Target, a PqqD family protein from a Deltaproteobacteria bacterium: MDPTLMNRLKDIAVSESGFLFDPYSGSTFNTNDTGRLILQLLKEGKDIETIQSEIRNFFTITEEDIRSDIYEFINLLKEAELLPKSFLF
Starting binder, a nanobody, with each chain numbered sequentially from its first residue: QVKLEESGGGLVQAGGSLRLSCAASERNLIGYTIAWFRQAPGAEREFVAVIKWYSGRTYYADSVKGRFTISRDNAKVTVYLQMNNLKREDTAVYFCAVIDSFLTLRAAEEYDYWGQGTQVTVSS

Co-folded model of the target and the binder:
């Protein structure tokens, strides 16, 4: 992950209710506990395999489904302008 | 606490169609995953179909693919199950269930809130 992208990720504000705010763009998004977990792990610089492993601690879900769900969530954040379109794991 | 009300069940001849509805008590289900399960007498609950409210993406059990369609109406906060080309093996009590997660969850034990169920009976 690009170090500049890592710093921008750390600046996204995440509330306990799942409200996300990017102070640079002013973009917002609402998510649930699952989305908060994924975003927190992203802010810690975790890779997708680690994020998948963490989610499987709480849910019965196949690797295929969980990987697809994580990428879908990332795309939603890109569409909400909370992640740059260039973001990659 | 989400309350769910299923409707639309009944008796139908094989090859026929039914549409089930599941109305939710919440103002919206953004972030929720909503699924239909069914339970035949003496059997465990079986996954039928799932929709992720935010994205609208859908997934189906192999036994119903091409025959059943899950959909949603945002304004009515309602999920539907359109069942076409019904077979005797589709006879069951159909339940809707929800969880506040966007993950593709196919296991009944993952779901937090359940409706009372609606009976679907397919005659020969």
């Amino acid at each position: 992950m690009d170090p500049t992208l890592m710093n921008r990720l750390k600046d996204i504000a995440v509330s306990e209710s799942g409200f996300l705010f990017d102070p640079y763009s002013g973009s917002t998004f609402n998510t649930n506990d699952t989305g908060r977990l994924i975003l927190q792990l992203l802010k810690e610089g975790k890779d997708i395999e680690t994020i998948q492993s963490e989610i499987r601690n709480f849910f019965t879900i196949t690797e295929e489904d969980i990987r697809s769900d994580i990428y879908e969530f990332i795309n939603l954040l890109k569409e909400a302008e909370l992640l740059p379109k260039s973001f990659l794991f | 606490q989400v309350k769910l009300e299923e409707s639309g069940g009944g008796l139908v001849q094989a090859g026929g169609s039914l549409r089930l509805s599941c109305a939710a008590s919440e103002r919206n289900l953004i972030g929720y995953t909503i699924a239909w399960f069914r339970q035949a007498p003496g059997a465990e609950r079986e996954f039928v179909a799932v929709i992720k409210w935010y994205s609208g993406r859908t997934y189906y059990a192999d036994s119903v693919k091409g025959r059943f369609t899950i959909s949603r109406d945002n304004a009515k906060v309602t999920v539907y199950l359109q069942m076409n080309n019904l077979k005797r093996e589709d006879t069951a009590v159909y339940f809707c269930a929800v969880i506040d997660s966007f993950l593709t969850l196919r296991a009944a034990e993952e779901y937090d809130y359940w409706g009372q169920g609606t009976q679907v009976t397919v005659s020969s």
The structures and binding effects described here are all computed, and however plausible they look, none has been measured.

Problem: State how the Ser55→Asn + Thr104→Leu mutations alter the predicted interaction between the binder and the target. In the reference, here the starting binder, Ser55 in CDR2 hydrogen-bonds to target Glu72. Thr104 in CDR3 lies against Asp65 and hydrogen-bonds to Asp69 through both its backbone and its side chain.

Solution: The interaction is predicted to be greatly diminished, and the reference stays as it is. The model no longer settles on a reliable placement for the binder, so there are no new contacts to read. One likely factor is that leucine cannot offer Asp69 a side-chain hydrogen bond, but the pair was tested together and the blame cannot be divided.

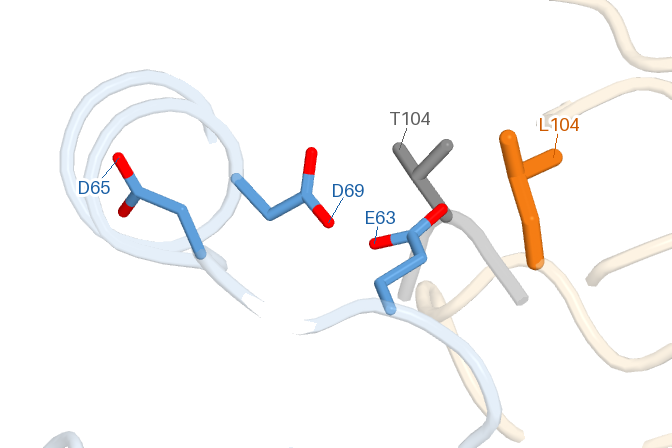
Close-up of Thr104→Leu beside target residues Glu63, Asp65 and Asp69, with the old side chain in gray, the new one in orange and the target in blue. Here and below, any dashes link polar atoms that lie close in one sampled model; the text goes by what most predictions agree on, which may be fewer bonds.

Problem: Is Arg57→Lys + Glu110→Phe a neutral change as far as predicted binding goes? Arg57, in CDR2, forms a salt bridge with target Glu72 and lies along it. Glu110, late in CDR3, rests against Phe59 and Thr60 and hydrogen-bonds to Thr60, including its backbone.

Solution: No, it is predicted to be strongly detrimental, so the reference is kept. Again no dependable arrangement of the two proteins emerges. Lysine keeps the positive charge at 57, whereas phenylalanine cannot replace the hydrogen bonds of Glu110. That makes position 110 the likelier culprit, though this design does not prove it.

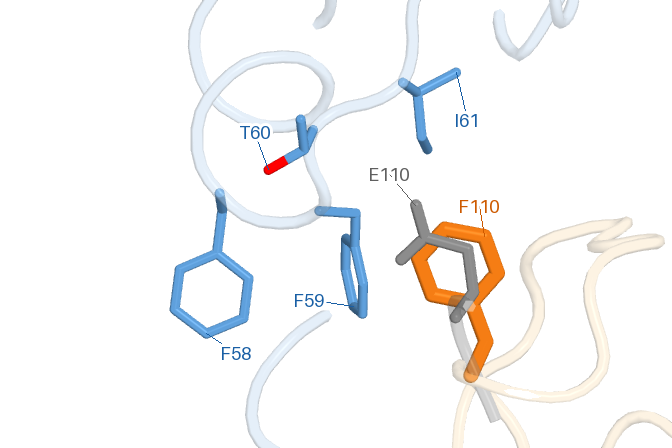
Close-up of Glu110→Phe, with target residues Phe58, Phe59, Thr60 and Ile61.

Problem: Tell me whether Tyr54→Met + Leu105→Asn leaves the binder predicted to bind the target better or worse than the reference. Tyr54, in CDR2, sits against target Phe29 and Leu76. Leu105, in CDR3, sits against Phe59 and Ile61.

Solution: Much worse, by prediction, and the reference does not change. The binder's position on the target becomes uncertain. Asparagine is polar and probably suits the greasy surface of Phe59 and Ile61 poorly, while methionine gives up an aromatic ring. Either loss could matter, and the design does not separate them.

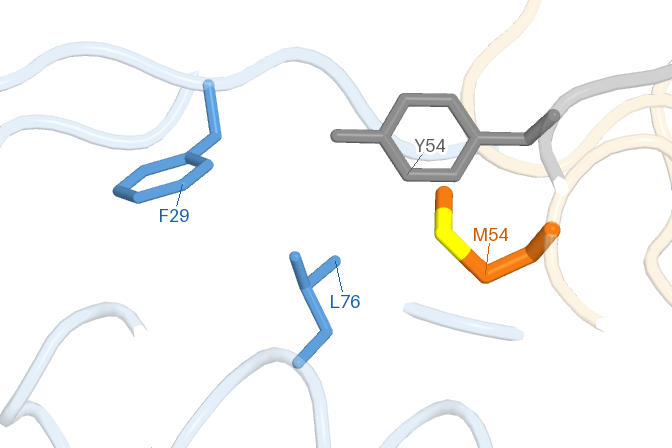
Close-up of Tyr54→Met, with target residues Phe29 and Leu76.

Problem: Is the Gly31→Leu + Leu103→Phe variant predicted to be the better binder here? Gly31, in CDR1, makes a backbone hydrogen bond to target Asn32. Leu103, in CDR3, touches Thr34, Ile55, Phe59, Ile61 and Asp69.

Solution: No, it is predicted to be comparable, and the reference stays. Leu31 now touches Phe29, Thr31 and Asn32, and Phe103 keeps its predecessor's contacts while adding Ile38. Tyr54 gains a hydrogen bond to Glu79, but Ser101 loses its hydrogen bond to Thr34 and Leu105 its contact with Ile61. Gains and losses plausibly offset each other.

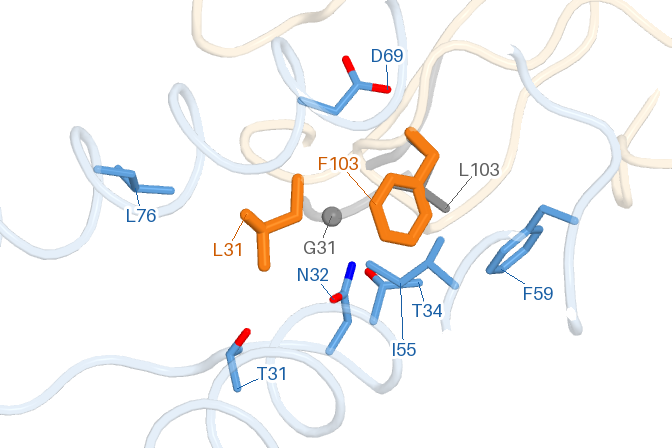
Close-up of Leu103→Phe and Gly31→Leu, with target residues Thr31, Asn32, Thr34, Ile55, Phe59, Asp69 and Leu76.

Problem: Describe how the Gly31→Leu variant is predicted to bind the target compared with the reference. This is the CDR1 mutation alone, with Leu103 left in place. Gly31 offers the target only its backbone hydrogen bond to Asn32.

Solution: It is predicted to bind more tightly than the reference, and it becomes the new reference. Leu31 reaches Phe29, Thr31 and Asn32. Tyr54 also gains a hydrogen bond to Glu79, and the backbone of Asp100 one to Asn32. The added hydrophobic side chain probably helps by covering Phe29. Since the same mutation paired with Leu103→Phe came out level, the phenylalanine probably carries a cost.

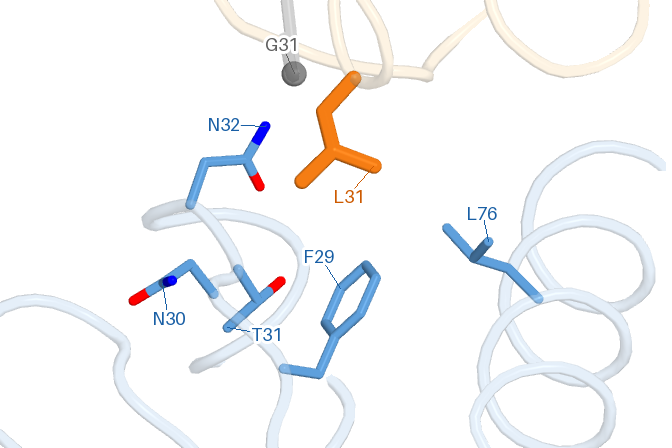
Close-up of Gly31→Leu, with target residues Phe29, Asn30, Thr31, Asn32 and Leu76.

Problem: For the Leu31→Phe variant, indicate the direction of any predicted change in binding to the target. Leu31 in the reference touches target Phe29, Thr31 and Asn32.

Solution: Downward: binding is predicted to deteriorate, and Leu31 is retained. Phe31 still meets Phe29 and Thr31, but it trades Asn32 for Asn30. Both side chains are hydrophobic, so greasiness alone does not explain the result. The larger, flat ring may simply fit this spot less well.

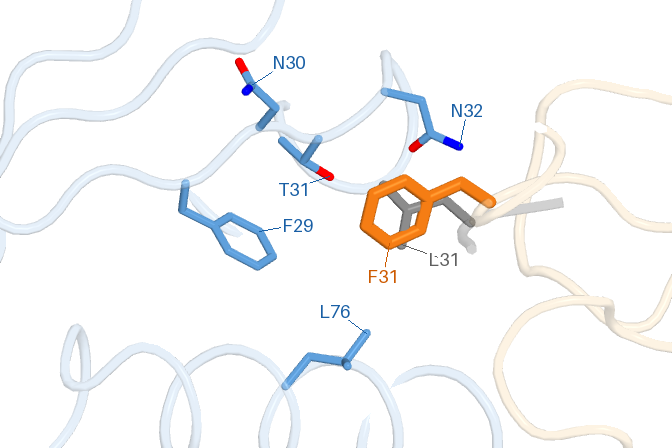
Close-up of Leu31→Phe, with target residues Phe29, Asn30, Thr31, Asn32 and Leu76.

Problem: State how the Leu105→Thr mutation alters the predicted interaction between the binder and the target. In the current reference, Leu105 of CDR3 lies against target Phe59.

Solution: The interaction is predicted to be diminished, and the reference is unchanged. Thr105 hydrogen-bonds to the backbone of Thr60, and neighboring Ala107 comes into contact with Thr60, but the contact with Phe59 is gone. The likely reading is that a new hydrogen bond does not repay the lost hydrophobic contact.

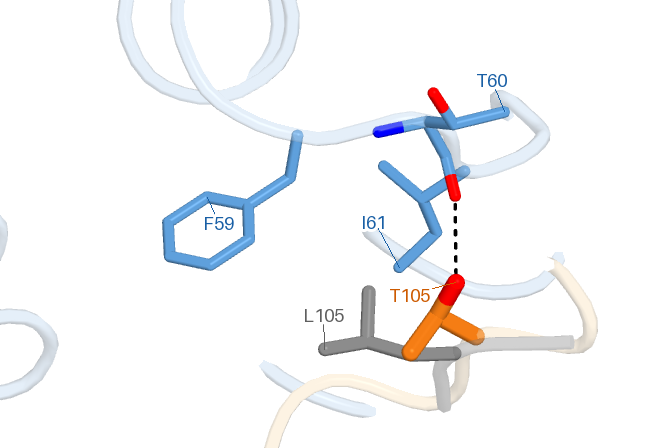
Close-up of Leu105→Thr, with target residues Phe59, Thr60 and Ile61.

Problem: Is Leu105→Ile a neutral change as far as predicted binding goes? The position is the same, and so is the contact at stake, Leu105 against target Phe59.

Solution: Yes, it is predicted to be neutral, and the reference keeps its leucine. Ile105 rests against Phe59 just as Leu105 does. The two side chains are equally hydrophobic in character and similar in size, which probably explains why either will serve.

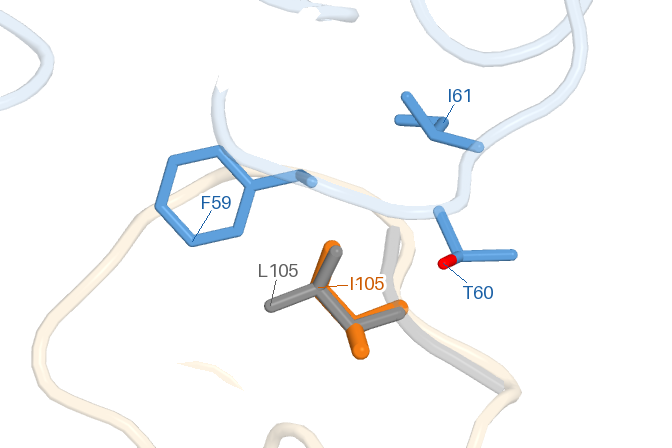
Close-up of Leu105→Ile, with target residues Phe59, Thr60 and Ile61.

Problem: Tell me whether Ser55→Tyr leaves the binder predicted to bind the target better or worse than the reference. Ser55, in CDR2, makes a single hydrogen bond to target Glu72.

Solution: Better, by prediction, and this design becomes the reference. Tyr55 lies against Glu72, Leu76 and Glu79, and it hydrogen-bonds to Asn75, to Glu79 and to the backbone of Leu76. A large aromatic side chain that also carries a hydroxyl can probably use this mixed helical surface far more fully than a small serine.

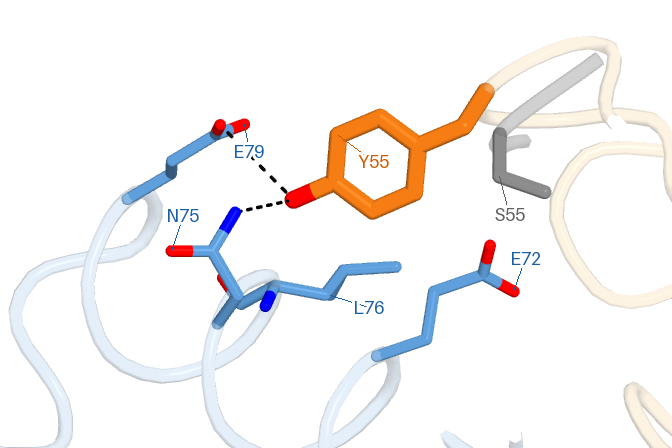
Close-up of Ser55→Tyr, with target residues Glu72, Asn75, Leu76 and Glu79.

Problem: Is the Asp100→Leu + Phe102→Ser variant predicted to be the better binder here? Both residues are in CDR3. Asp100 hydrogen-bonds to target Asn32 through its backbone and its side chain, while Phe102 touches Asn32, Thr34, Gly35, Ile38 and Phe73.

Solution: No, it is predicted to be far worse, and the reference remains. The model cannot place this binder with any assurance. The mutations swap polar for greasy at 100 and greasy for polar at 102, so each probably mismatches its surroundings. Their separate costs are unknown.

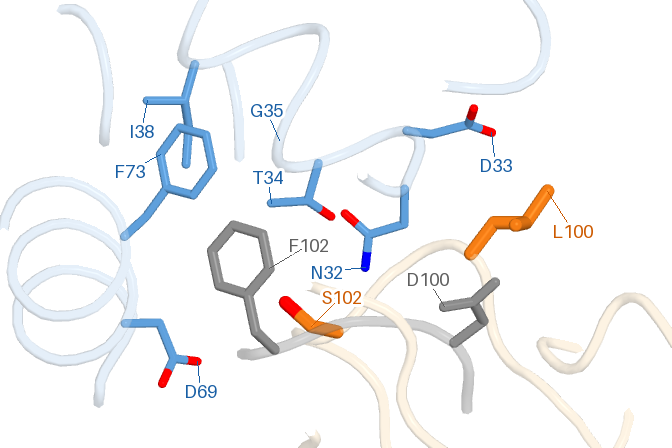
Close-up of Phe102→Ser and Asp100→Leu, with target residues Asn32, Asp33, Thr34, Gly35, Ile38, Asp69 and Phe73.

Problem: Describe how the Leu31→Gly variant is predicted to bind the target compared with the reference. This returns CDR1 to its original glycine while Tyr55 stays. Leu31 touches target Phe29, Thr31 and Asn32.

Solution: It is predicted to bind far more weakly than the reference, so Leu31 stays. Gly31 regains its backbone hydrogen bond to Asn32, but the side-chain contacts vanish. Tyr54 loses its hydrogen bond to Glu79, and Asp100 loses both of its own to Asn32. Leucine's hydrophobic contact probably helps to steady this edge of the interface.

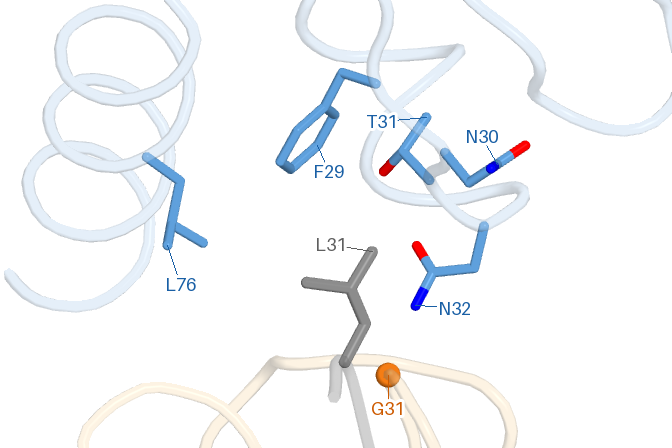
Close-up of Leu31→Gly, with target residues Phe29, Asn30, Thr31, Asn32 and Leu76.

Problem: For the Arg57→His variant, indicate the direction of any predicted change in binding to the target. Arg57, in CDR2, forms a salt bridge with target Glu72 and lies along it.

Solution: No directional change is predicted, and the reference keeps its arginine. His57 still touches Glu72 and replaces the salt bridge with a hydrogen bond. A polar partner for Glu72 seems to be enough here, even without a full salt bridge.

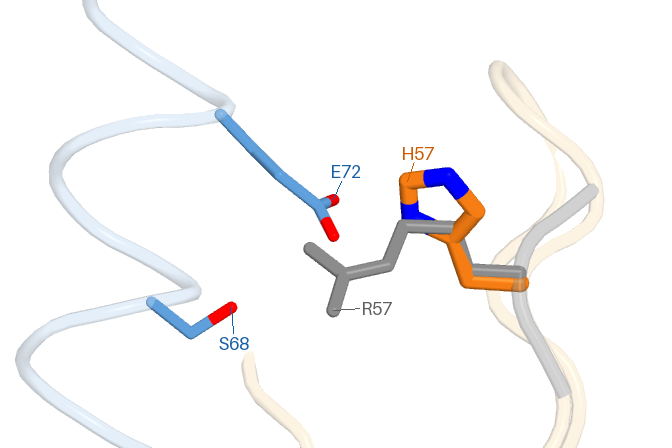
Close-up of Arg57→His, with target residues Ser68 and Glu72.

Problem: State how the Ser101→Asn + Leu103→Gln mutations alter the predicted interaction between the binder and the target. Ser101, in CDR3, hydrogen-bonds to target Thr34. Leu103, two residues on, touches Thr34, Ile55, Phe59 and Asp69.

Solution: The interaction is predicted to be greatly diminished, and the reference holds. No trustworthy binding arrangement is found. Glutamine is polar and probably makes a poor neighbor for Ile55 and Phe59, but a contribution from the bulkier Asn101 cannot be excluded.

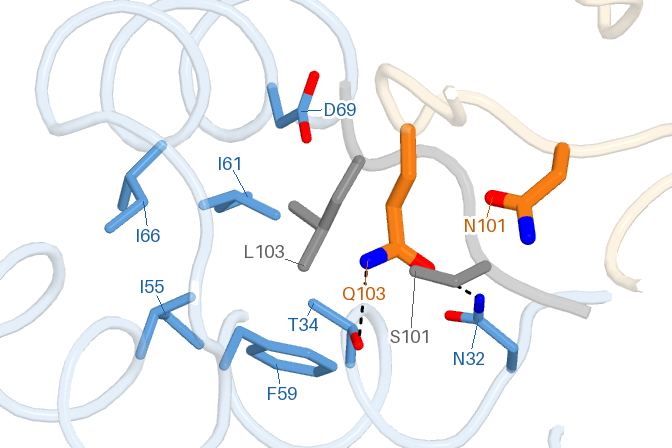
Close-up of Leu103→Gln and Ser101→Asn, with target residues Asn32, Thr34, Ile55, Phe59, Ile61, Ile66 and Asp69.

Problem: Is Arg106→Lys a neutral change as far as predicted binding goes? Arg106, in CDR3, forms a salt bridge with target Asp65.

Solution: Yes, it is predicted to be neutral, and Arg106 stays in the reference. Lys106 forms the same salt bridge with Asp65. Positive charge is probably what counts at this position, and both side chains supply it.

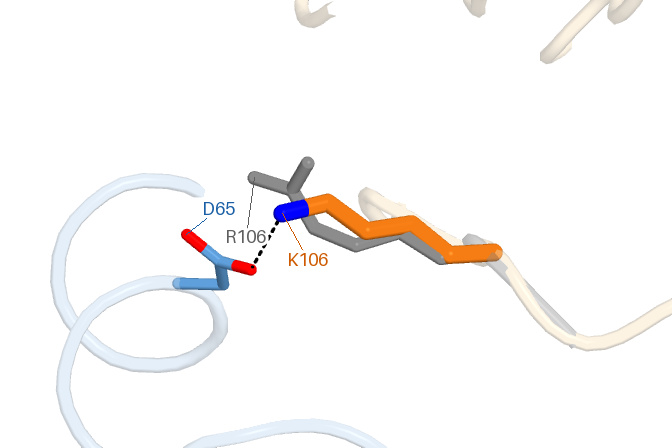
Close-up of Arg106→Lys, with target residue Asp65.

Problem: Tell me whether Phe102→Val + Ala107→Val leaves the binder predicted to bind the target better or worse than the reference. Phe102 touches target Asn32, Thr34, Gly35, Ile38 and Phe73. Ala107, further along CDR3, has no steady contact with the target.

Solution: Better, by prediction, and the double mutant becomes the reference. Val102 keeps Thr34, Gly35 and Phe73, gives up Asn32 and Ile38, and gains a backbone hydrogen bond to Thr34. Val107 now touches Thr60. Asp100 exchanges its backbone hydrogen bond to Asn32 for direct contact with that residue. The extra hydrophobic contact at 107 may help, but the gain belongs to the pair.

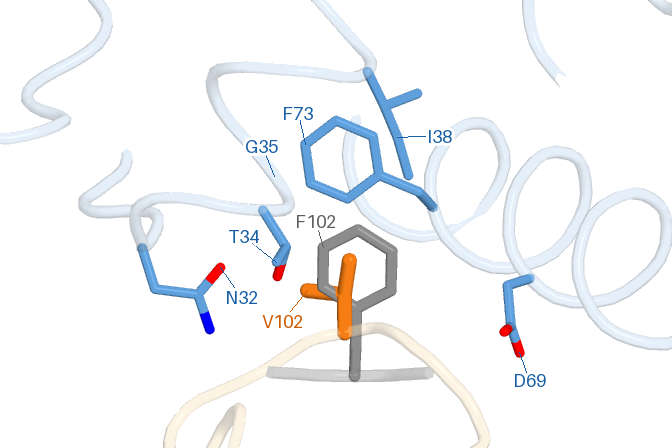
Close-up of Phe102→Val, with target residues Asn32, Thr34, Gly35, Ile38, Asp69 and Phe73.

Problem: Is the Leu103→Lys + Leu105→Gln variant predicted to be the better binder here? In the reference, Leu103 touches target Thr34, Phe59, Ile61 and Asp69, and Leu105 lies against Phe59.

Solution: No, it is predicted to be far worse, and the reference is kept. The binder can no longer be positioned reliably. Both mutations put polar groups where leucines met Phe59, which is probably unfavorable even with Asp69 near enough to attract a lysine. How much each contributes is unresolved.

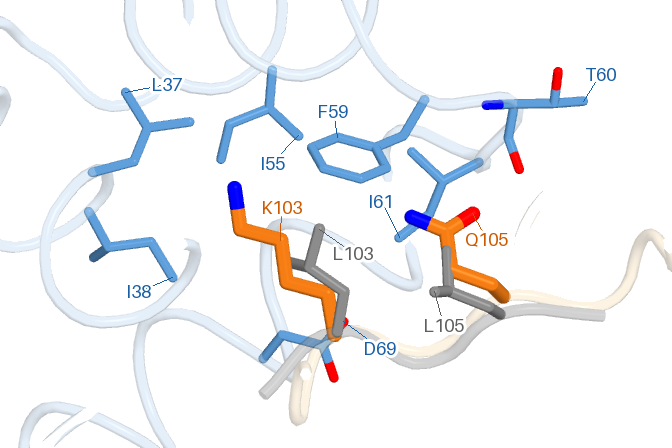
Close-up of Leu103→Lys and Leu105→Gln, the variant laid onto the earlier design's pose, with target residues Leu37, Ile38, Ile55, Phe59, Thr60, Ile61 and Asp69.

Problem: Describe how the Ser101→Gly + Leu103→Gly variant is predicted to bind the target compared with the reference. Ser101 hydrogen-bonds to target Thr34, and Leu103 touches Thr34, Phe59, Ile61 and Asp69.

Solution: It is predicted to bind far more weakly than the reference, which stands. No firm placement survives. Glycine has no side chain to fill either role, so the hydrophobic contacts of Leu103 are probably lost, along with whatever Ser101 supplies. The two effects remain entangled.

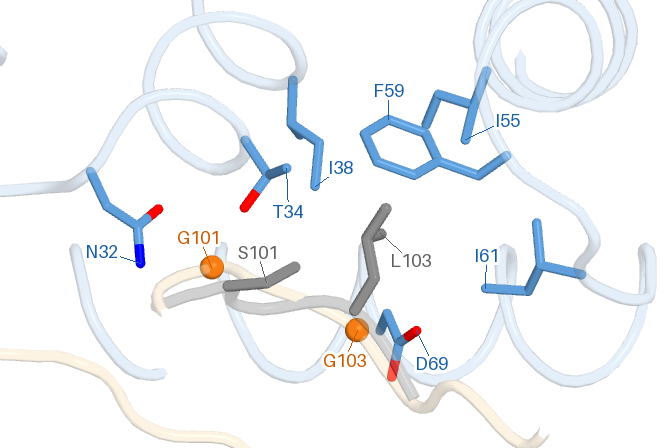
Close-up of Leu103→Gly and Ser101→Gly, the variant laid onto the earlier design's pose, with target residues Asn32, Thr34, Ile38, Ile55, Phe59, Ile61 and Asp69.

Problem: For the Tyr55→Arg variant, indicate the direction of any predicted change in binding to the target. Tyr55 touches target Glu72, Asn75 and Glu79, and it hydrogen-bonds to Glu79 and to the backbone of Leu76.

Solution: Sharply downward: binding is predicted to deteriorate badly, and Tyr55 is retained. Arg55 has only marginal contact with Glu72, Asn75 and Glu79. Tyr54 shifts onto Glu72 and Glu79, Arg57 meets Ser68, and Glu110 loses its contact with Phe59. Opposite charge alone apparently does not make up for the tyrosine's contacts.

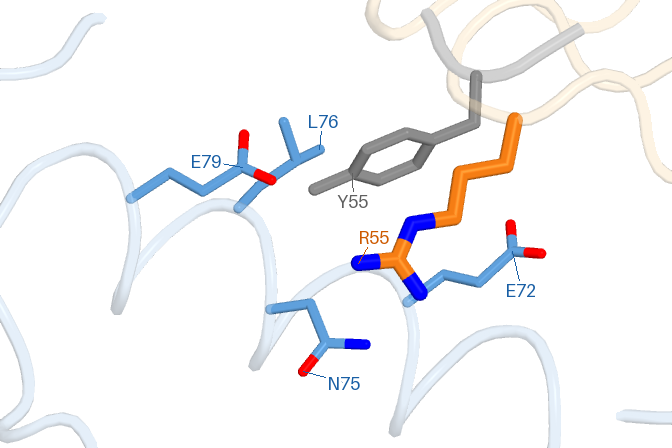
Close-up of Tyr55→Arg, with target residues Glu72, Asn75, Leu76 and Glu79.

The best design overall is therefore the last reference, which carries Gly31→Leu + Ser55→Tyr + Phe102→Val + Ala107→Val and is predicted to bind far better than the starting binder: QVKLEESGGGLVQAGGSLRLSCAASERNLILYTIAWFRQAPGAEREFVAVIKWYYGRTYYADSVKGRFTISRDNAKVTVYLQMNNLKREDTAVYFCAVIDSVLTLRVAEEYDYWGQGTQVTVSS

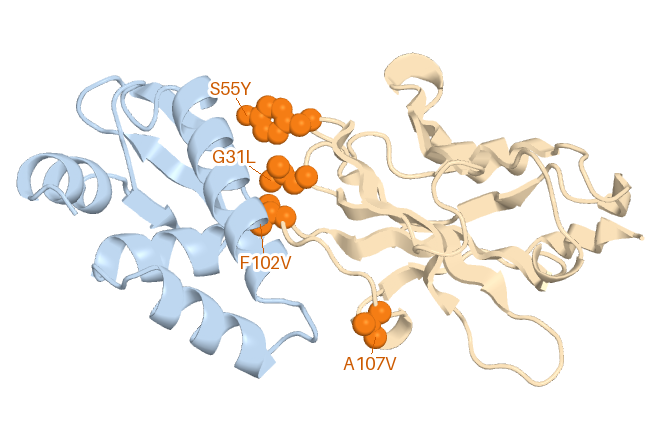
The whole final complex, with the target in pale blue, the binder in pale orange and the side chains that differ from the start shown as orange spheres.

Taken together, the predictions favor a binder that matches three kinds of surface on this target. Around Phe59 and Ile61 they favor hydrophobic side chains: leucine at 103, and leucine or isoleucine at 105. Threonine at 105 is predicted to be worse, and every design with a polar residue or glycine at 103 fails, though always alongside a second mutation. Along the acidic helix, a positive charge at 106 suits Asp65, and arginine or histidine at 57 suits Glu72. Lys52, never varied, forms salt bridges with Asp69 and Glu72 and is sensibly kept.

Position 55 favors tyrosine, which combines aromatic contact with hydrogen bonding; serine does less and arginine much less. Position 31 favors leucine over both phenylalanine and glycine. Valine at 102 and 107 is favored as a pair, with the credit unassigned.

Tyr54, Asp100, Ser101, Thr104 and Glu110 all contact the target, and were changed only in pairs that failed badly. Keeping them is the cautious choice, not a proven need. The main things to avoid are polar groups facing Phe59, and trading a well-fitted side chain for charge alone.